Design review: a minibinder against an N-acetyltransferase domain-containing protein

The target is an N-acetyltransferase domain-containing protein from Eubacteriales.

Target sequence: MPDINLKAVLLVRLSEAELPDLEAFDCGDAEMNSFLKDEAYSEQESGMNSTILLYYQGELAAFCSVCCDSIPLSKKEREEEKIEAAYKVPAIKIARLGRAFKYKDYGVGSFLIDYVKDIAFELSASKVGVRFLTLDAYSGKEQYYSDKGFIRNEAMNKRMDGTVSMRADVFD
Starting binder, the first incumbent: DRIIFLNPENFAEEIERRIDRMSEYIRAIRNPEFRRRRIRRMARFMRKLLHYMGLDGEVRERIERRLDELERELSS

The predicted pose of the binder on its target:
Amino acid sequence: MPDINLKAVLLVRLSEAELPDLEAFDCGDAEMNSFLKDEAYSEQESGMNSTILLYYQGELAAFCSVCCDSIPLSKKEREEEKIEAAYKVPAIKIARLGRAFKYKDYGVGSFLIDYVKDIAFELSASKVGVRFLTLDAYSGKEQYYSDKGFIRNEAMNKRMDGTVSMRADVFD
Amino acid sequence: DRIIFLNPENFAEEIERRIDRMSEYIRAIRNPEFRRRRIRRMARFMRKLLHYMGLDGEVRERIERRLDELERELSS
Repeated sequence: MPDINLKAVLLVRLSEAELPDLEAFDCGDAEMNSFLKDEAYSEQESGMNSTILLYYQGELAAFCSVCCDSIPLSKKEREEEKIEAAYKVPAIKIARLGRAFKYKDYGVGSFLIDYVKDIAFELSASKVGVRFLTLDAYSGKEQYYSDKGFIRNEAMNKRMDGTVSMRADVFD
Repeated sequence: DRIIFLNPENFAEEIERRIDRMSEYIRAIRNPEFRRRRIRRMARFMRKLLHYMGLDGEVRERIERRLDELERELSS
């Protein structure tokens, strides 16, 4: 697996300047491709999420869209996390994560996850309560996120779309 | 106008500014267990960035010394 070279990386927030680059982005998932091309900018303008783009060697290689969320934790989960009686625990959700097919083995997704976790860490230090990253893993992707430190949210795992709700501790 | 989160041209300066900002927030934490956890987590991420950028020489050594100093100060 090739190692990411951060000297070749540019991370930017989606703006008008990047719109021409979105047409060619292909992660192998038509719904994800069309979200980025057709929905991400307008959703960002309306405050529904914020989209981060990763360019590698001048080519759009990955994106993720993040928003605020909260996670209900069961009594057992709260005991394991040593969190007192909060019904819902504050989180930053990775709502979308797409890796260009050409770059799928470059670790660009893992780096974006690390970067978002560090954003959440800084927010938690001075701006807003954030304890976890959260996401909904599609069928077949649970192990991918487990390898990145996510664990399953037992209280939330009744998804009609076949996804598994997961969390990662911002302070880990 | 573009908002650039990570640009290799100014990477070392941006790391140093972020270390300074985050250390100020972490120093204000009164509970020593929480403070220790935060400084160790911050330092771990910064060292990961230094590794992936391939920084070396005096710049890398300066940042590593700063991180070591902060961990000693704030893990007590």

Every structure and every effect on binding described here was computed with a structure prediction model, and none has been confirmed by experiment.

1. The first variant carried L6M, in the binder's N-terminal loop, and its consequence for binding was a predicted worsening, so the starting design stayed the incumbent. Leu6 had made no steady contact with the target, and Met6 only grazed target Val9 and Leu10. Elsewhere, binder Arg2 lost its salt bridge with target Glu18 and Arg37 no longer packed on target Phe171. The lost charge pair probably cost more than the slight new contact returned.

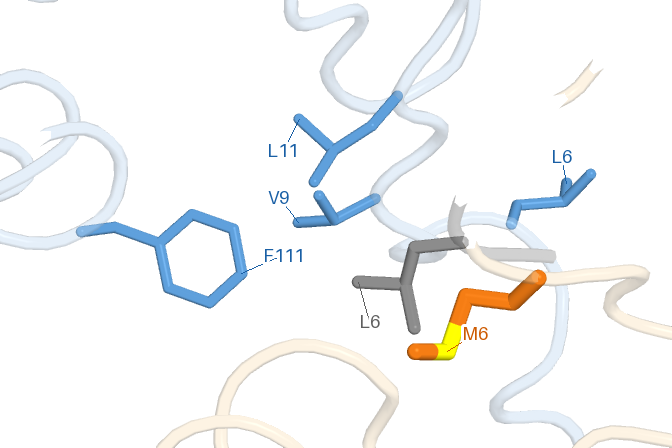
Close-up of L6M, with the old side chain in gray, the new one in orange and target residues Leu6, Val9, Leu11 and Phe111 in blue. Here and below, any dashes link polar atoms that lie close in one sampled model; some don't hold up in repeat predictions, and the text doesn't count them.

2. The next variant was Y25F + L49M, one replacement on each binder helix. Per the model, binding moved sharply downward relative to the incumbent, which was kept. Phe25 still packed on target Ala125 and Ser126 and added Glu122, while residue 49 left target Phe111 for target Leu6. The Arg2 salt bridge with target Glu18 was lost again. Phenylalanine lacks tyrosine's hydroxyl, which may matter near polar residues, but the contacts do not account for so large a drop, and the two replacements were not separated.

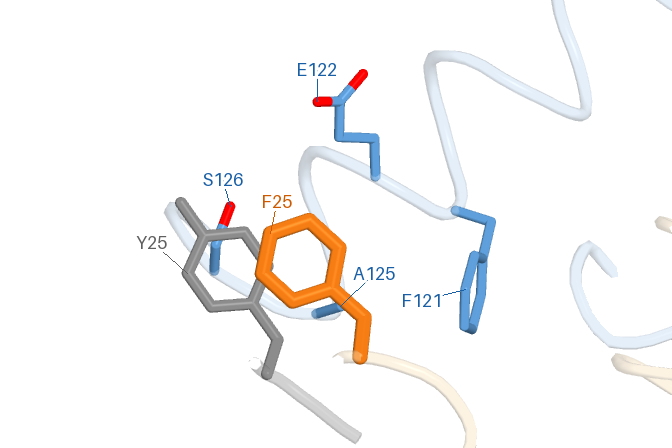
Close-up of Y25F beside target residues Phe121, Glu122, Ala125 and Ser126.

3. With R2H + F5W + R37A, the interface was predicted to become weaker, and the incumbent stood. In the loop, His2 exchanged the salt bridge with target Glu18 for hydrogen bonds to target Ser15 and Glu18 and a backbone pairing with target Arg13. Trp5 packed on target Leu6, Val9 and Leu11, giving up Tyr115. On helix 2, Arg37 had bridged target Asp169 and Asp172; Ala37 merely brushed target Phe171. Losing a positive charge beside two acids is a likely part of the cost, though the three changes came together.

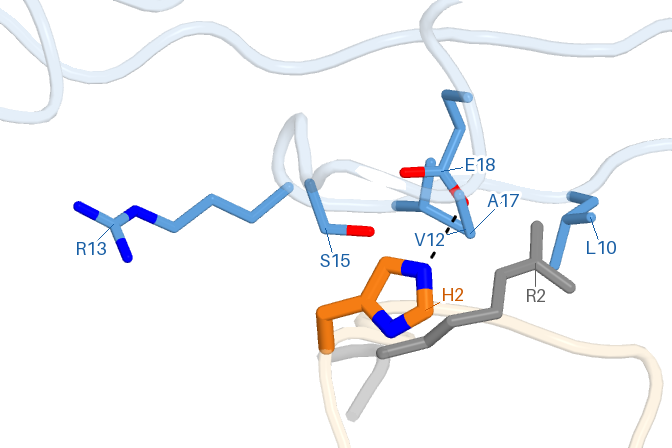
Close-up of R2H beside target residues Leu10, Val12, Arg13, Ser15, Ala17 and Glu18.

4. A note on L6E + R41K, one replacement in the loop and one on helix 2: the model expected weaker affinity for the target, and neither was carried forward. Glu6 came only marginally near target Lys7. Lys41 kept its packing on target Asp172 and gained a salt bridge with target Asp114, but it also sat close to the like-charged target Lys117. The binder shifted in its pose, and Phe5 lost target Tyr115. An acid at position 6 probably gained little from so loose a contact with lysine.

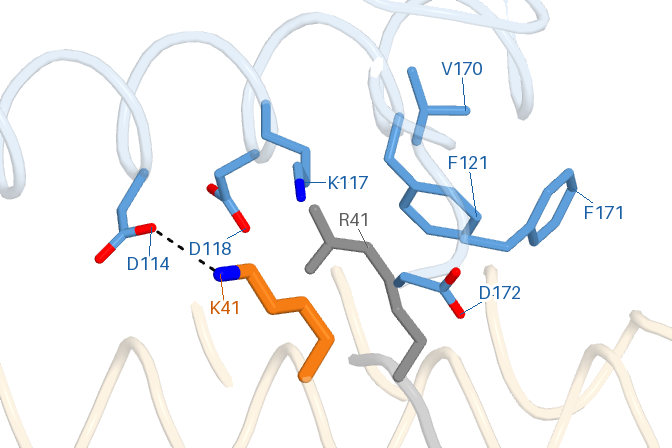
Close-up of R41K beside target residues Asp114, Lys117, Asp118, Phe121, Val170, Phe171 and Asp172.

5. Variant R2Y + Y25K, set against the target, gave a predicted loss in affinity, leaving the incumbent in place. Arg2 had packed on target Ala17 and bridged target Glu18; Tyr2 packed on target Val12 instead. On helix 1, Lys25 formed a salt bridge with target Glu122 and still touched Ala125, but no longer Ser126. The new charge pair on the helix may simply not have made up for the one lost in the loop.

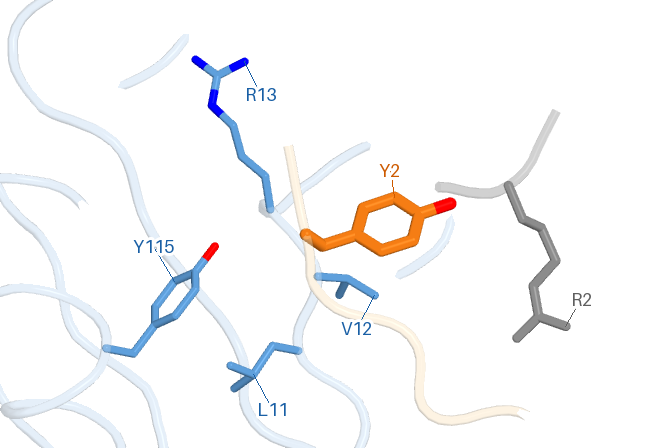
Close-up of R2Y, with the old binder laid onto the new pose, beside target residues Leu11, Val12, Arg13 and Tyr115.

6. The affinity class predicted for R2M + F5M + R38E was badly compromised, and the incumbent was retained. In the incumbent, Arg2 bridged target Glu18, Phe5 packed on target Leu11 and Tyr115, and Arg38 on helix 2 lay against target Phe121 and Phe171. The model could not place this variant reliably, so no new contacts can be read from it. Two positive charges were removed and a negative one added facing a target surface rich in acids, which plausibly hurt, but the share of each replacement is unknown.

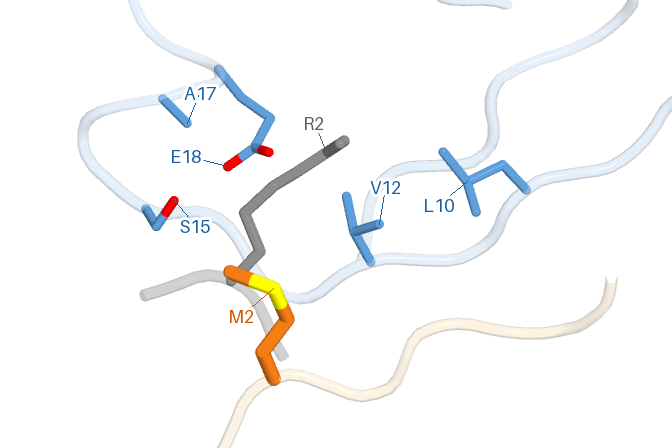
Close-up of R2M, with the variant laid onto the earlier design's pose, beside target residues Leu10, Val12, Ser15, Ala17 and Glu18.

7. Here it was L6V + M42S + Y52W whose effect on binding was modelled, and binding worsened; the incumbent remained. Val6 only skimmed target Leu10, and residue 42, on helix 2, had no steady contact before or after. In the loop after that helix, Tyr52 had packed on target Leu6 and paired with it backbone to backbone. Trp52 moved to target Val9, Tyr56, Val108 and Phe111 and lost that pairing. Tryptophan's bulk may have forced the move, at a price its broader packing did not cover.

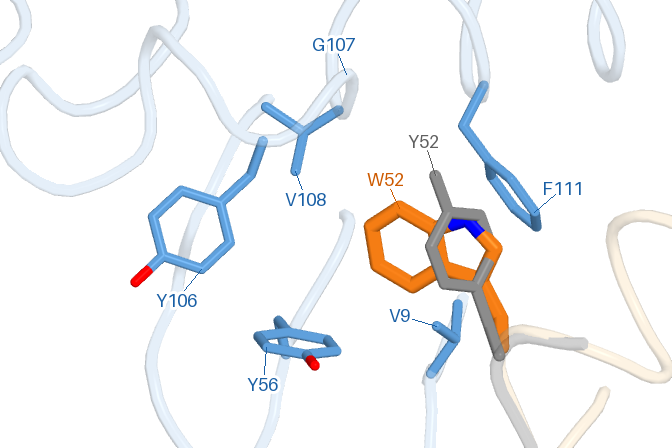
Close-up of Y52W, with the old binder laid onto the new pose, beside target residues Val9, Tyr56, Tyr106, Gly107, Val108 and Phe111.

8. The single replacement F5L followed, in the N-terminal loop. By the model's estimate, binding moved upward relative to the incumbent, and F5L was carried forward. Phe5 had packed on target Leu11 and Tyr115. Leu5 kept both, added Val12, Arg13 and Ile52, and gained a backbone pairing with target Leu11. The smaller side chain probably let the loop settle closer to this strand.

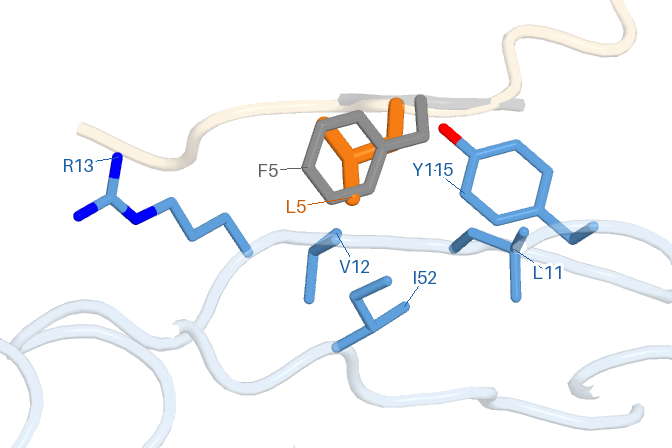
Close-up of F5L beside target residues Leu11, Val12, Arg13, Ile52 and Tyr115.

9. Under L6F + R41Y + F45R, the interface with the target was expected to become weaker, so the F5L design remained the incumbent. Phe6 held the backbone pairing with target Leu11 that Leu6 now made. Tyr41 kept much of the packing, but replaced arginine's salt bridge with target Asp118 by a hydrogen bond and lost the side-chain hydrogen bonds to the backbone of target Lys117 and Val170. Arg45 gained salt bridges with target Asp114 and Asp118. Those gains evidently did not offset the rest, perhaps because tyrosine carries no charge to match arginine's.

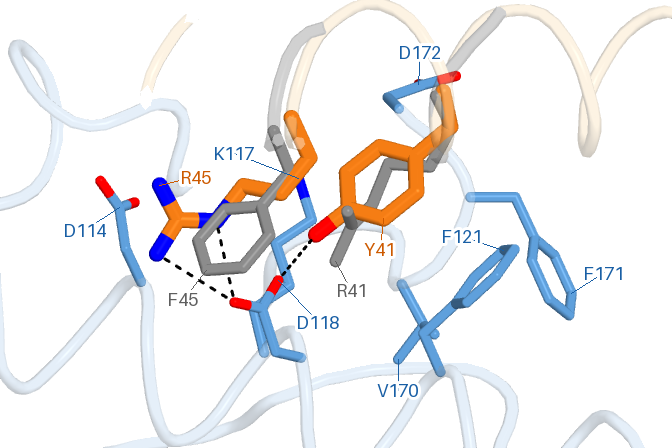
Close-up of R41Y and F45R beside target residues Asp114, Lys117, Asp118, Phe121, Val170, Phe171 and Asp172.

10. For R2W + L6Y, both in the N-terminal loop, the prediction was weakened affinity for the target, and neither was kept. Trp2 gave up the salt bridge with target Glu18 to pack on target Arg13, Ile52, Tyr115 and Ile119. Tyr6 lost all steady contact, where Leu6 had packed on target Leu11 and Phe111. The pose shifted, and the backbone pairings of Ile3 and Leu5 with the target strand disappeared. Two bulky aromatics were probably too much for a loop lying this close.

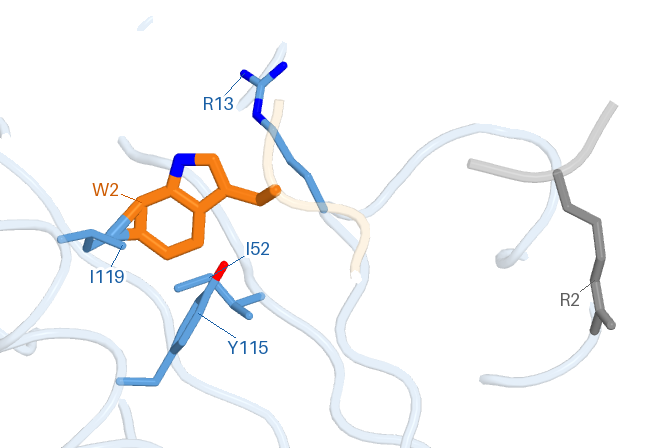
Close-up of R2W, with the old binder laid onto the new pose, beside target residues Arg13, Ile52, Tyr115 and Ile119.

11. Variant E33A + K48E, with both replacements on helix 2, was modelled against the target and showed a large loss in affinity; the incumbent held. Glu33 had only grazed target Lys82, and Ala33 touched nothing steadily. Lys48 had formed a salt bridge with target Asp114, whereas Glu48 placed a second negative charge beside it. That repulsion is the likeliest reason, although E33A was not tested apart.

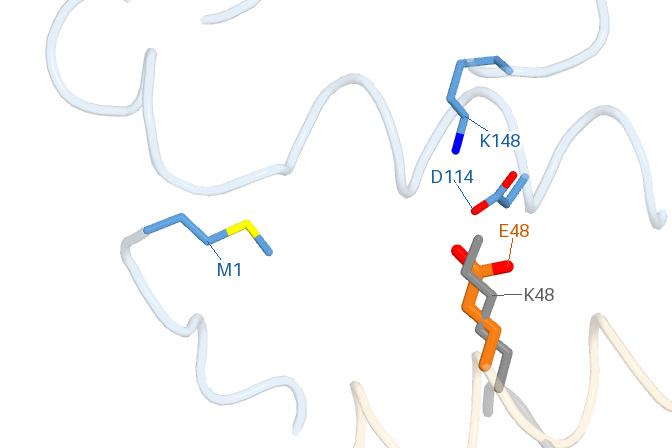
Close-up of K48E beside target residues Met1, Asp114 and Lys148.

12. The predicted affinity class for F45L, alone on helix 2, was severely compromised, and Phe45 stayed. Phe45 had packed on target Asp114 and Asp118, while Leu45 reached only Asp118. Arg41 also lost its salt bridge with target Asp118, and Arg18 its side-chain hydrogen bond to that residue's backbone. Leucine is smaller and not aromatic, so it probably filled this spot less well.

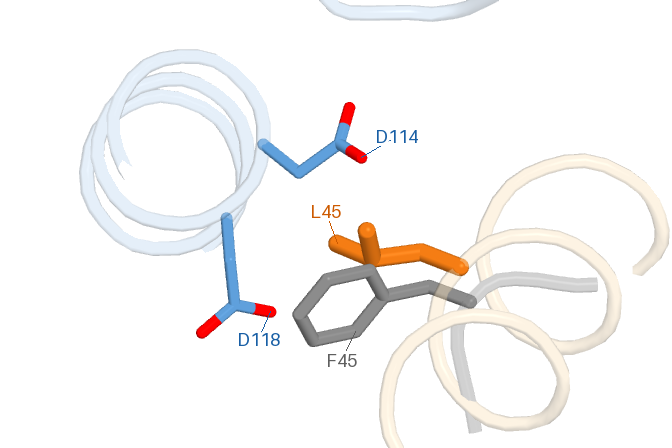
Close-up of F45L beside target residues Asp114 and Asp118.

13. It was R41A + M53E whose consequences for binding were modelled next: binding improved, and both replacements were carried forward. Ala41, on helix 2, gave up arginine's salt bridge with target Asp118 and its hydrogen bonds, keeping only packing on target Asp172. In the loop beyond, Met53 had packed on target Leu6; Glu53 paired backbone to backbone with target Ile4 and Leu6 and packed on Asn5. The new pairings may have outweighed the losses, but the contacts cannot say how the gain was divided.

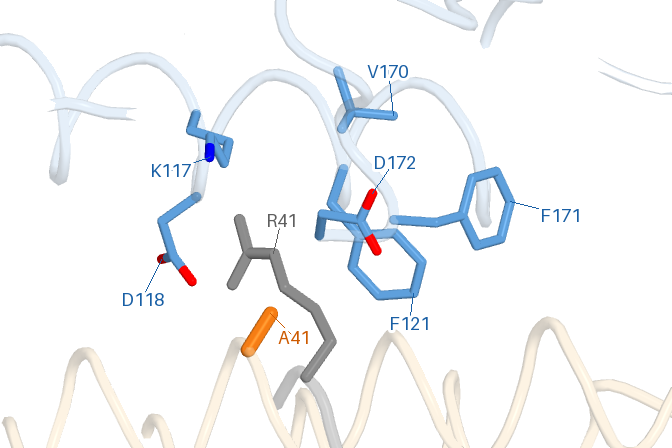
Close-up of R41A beside target residues Lys117, Asp118, Phe121, Val170, Phe171 and Asp172.

14. The variant I3N + R21I + F45R came next, spanning the loop and both helices. Per the model, binding moved upward relative to the incumbent, and all three replacements were kept. Asn3 preserved the backbone pairing with target Arg13. Ile21 lost arginine's salt bridge with target Glu122 but packed on it, while binder Arg17 took up a salt bridge there. Arg45 bridged target Asp118 and made side-chain hydrogen bonds to the backbone of target Lys117, Val170 and Asp172, despite lying near the like-charged Lys117. Arginine's charge and hydrogen-bonding capacity suit that setting, though its share of the gain was not isolated.

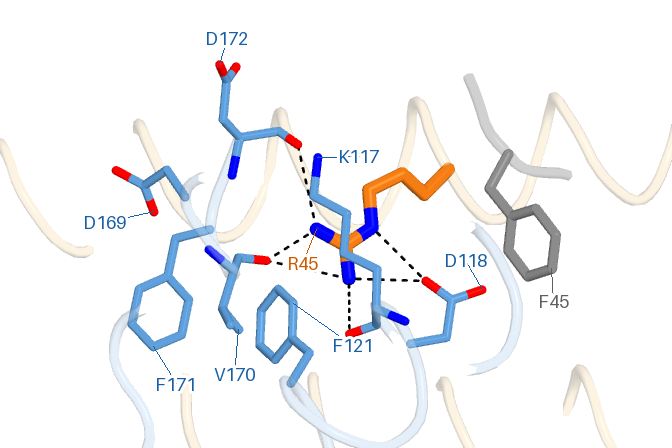
Close-up of F45R beside target residues Lys117, Asp118, Phe121, Asp169, Val170, Phe171 and Asp172.

15. With E14D + Y52L, on helix 1 and in the loop after helix 2, the interface was predicted to become stronger, and both replacements were adopted. Residue 14 had no steady contact before or after. Tyr52 had packed on target Ile4, Leu6 and Phe111; Leu52 kept the last two. A compact greasy side chain may suit those hydrophobic neighbors better, but the contact changes are small and do not fully explain the gain.

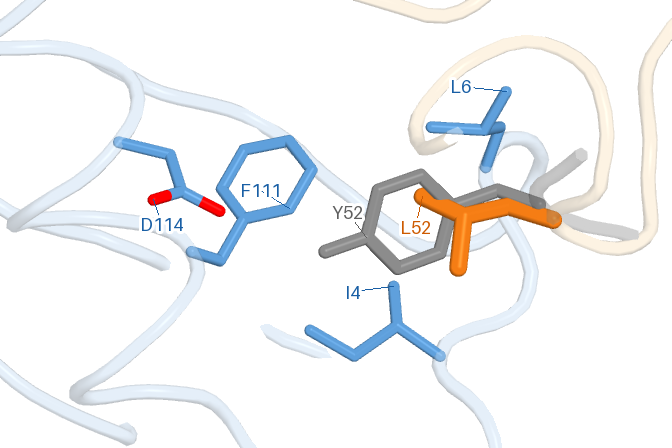
Close-up of Y52L beside target residues Ile4, Leu6, Phe111 and Asp114.

This last variant was the best design overall, with predicted binding far better than that of the starting binder.

Final binder: DRNILLNPENFAEDIERRIDIMSEYIRAIRNPEFRRRRIRAMARRMRKLLHLEGLDGEVRERIERRLDELERELSS

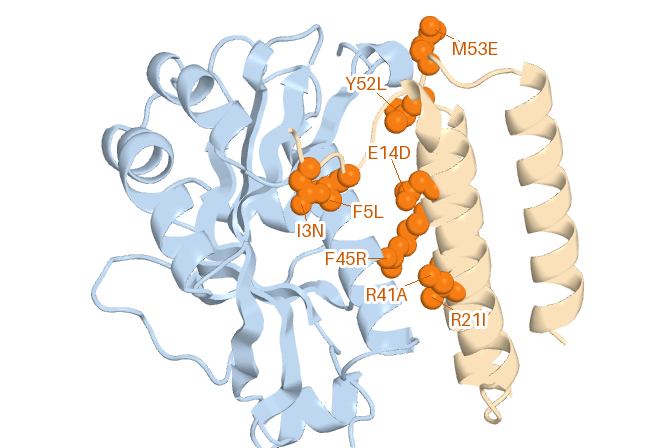
The whole final complex, with the target in pale blue, the binder in pale orange and the side chains that differ from the start as orange spheres.

What this target wants, as far as the predictions go, is a snug, greasy N-terminal loop flanked by positive charge. Leucine at binder position 5 is the best-supported choice, since it was tested alone; it lies along target Leu11 to Arg13. Leucine is also favored at position 6, where methionine alone did worse and every other substitute sat in a losing combination. Arginine at position 2 faces target Glu18 and Asp21, and no variant that replaced it gained.

On the helices, the predictions favor basic side chains toward the target's acids: Arg18 and Arg45 at Asp118, Lys48 at Asp114, Arg37 at Asp172. Position 45 needs size: leucine alone failed badly there, and arginine succeeded alongside Ala41 but not alongside Tyr41 and Phe6. Tyr25 is worth keeping, with the caution that its substitutes were only tried in company. Leu52 and Glu53 close the interface around target Leu6, again on evidence from combined changes.

The things to avoid are acids facing target Asp114, bulky aromatics in the N-terminal loop, and the assumption that more contacts mean better binding: Ala41 made fewer than arginine, yet belonged to a variant predicted to improve.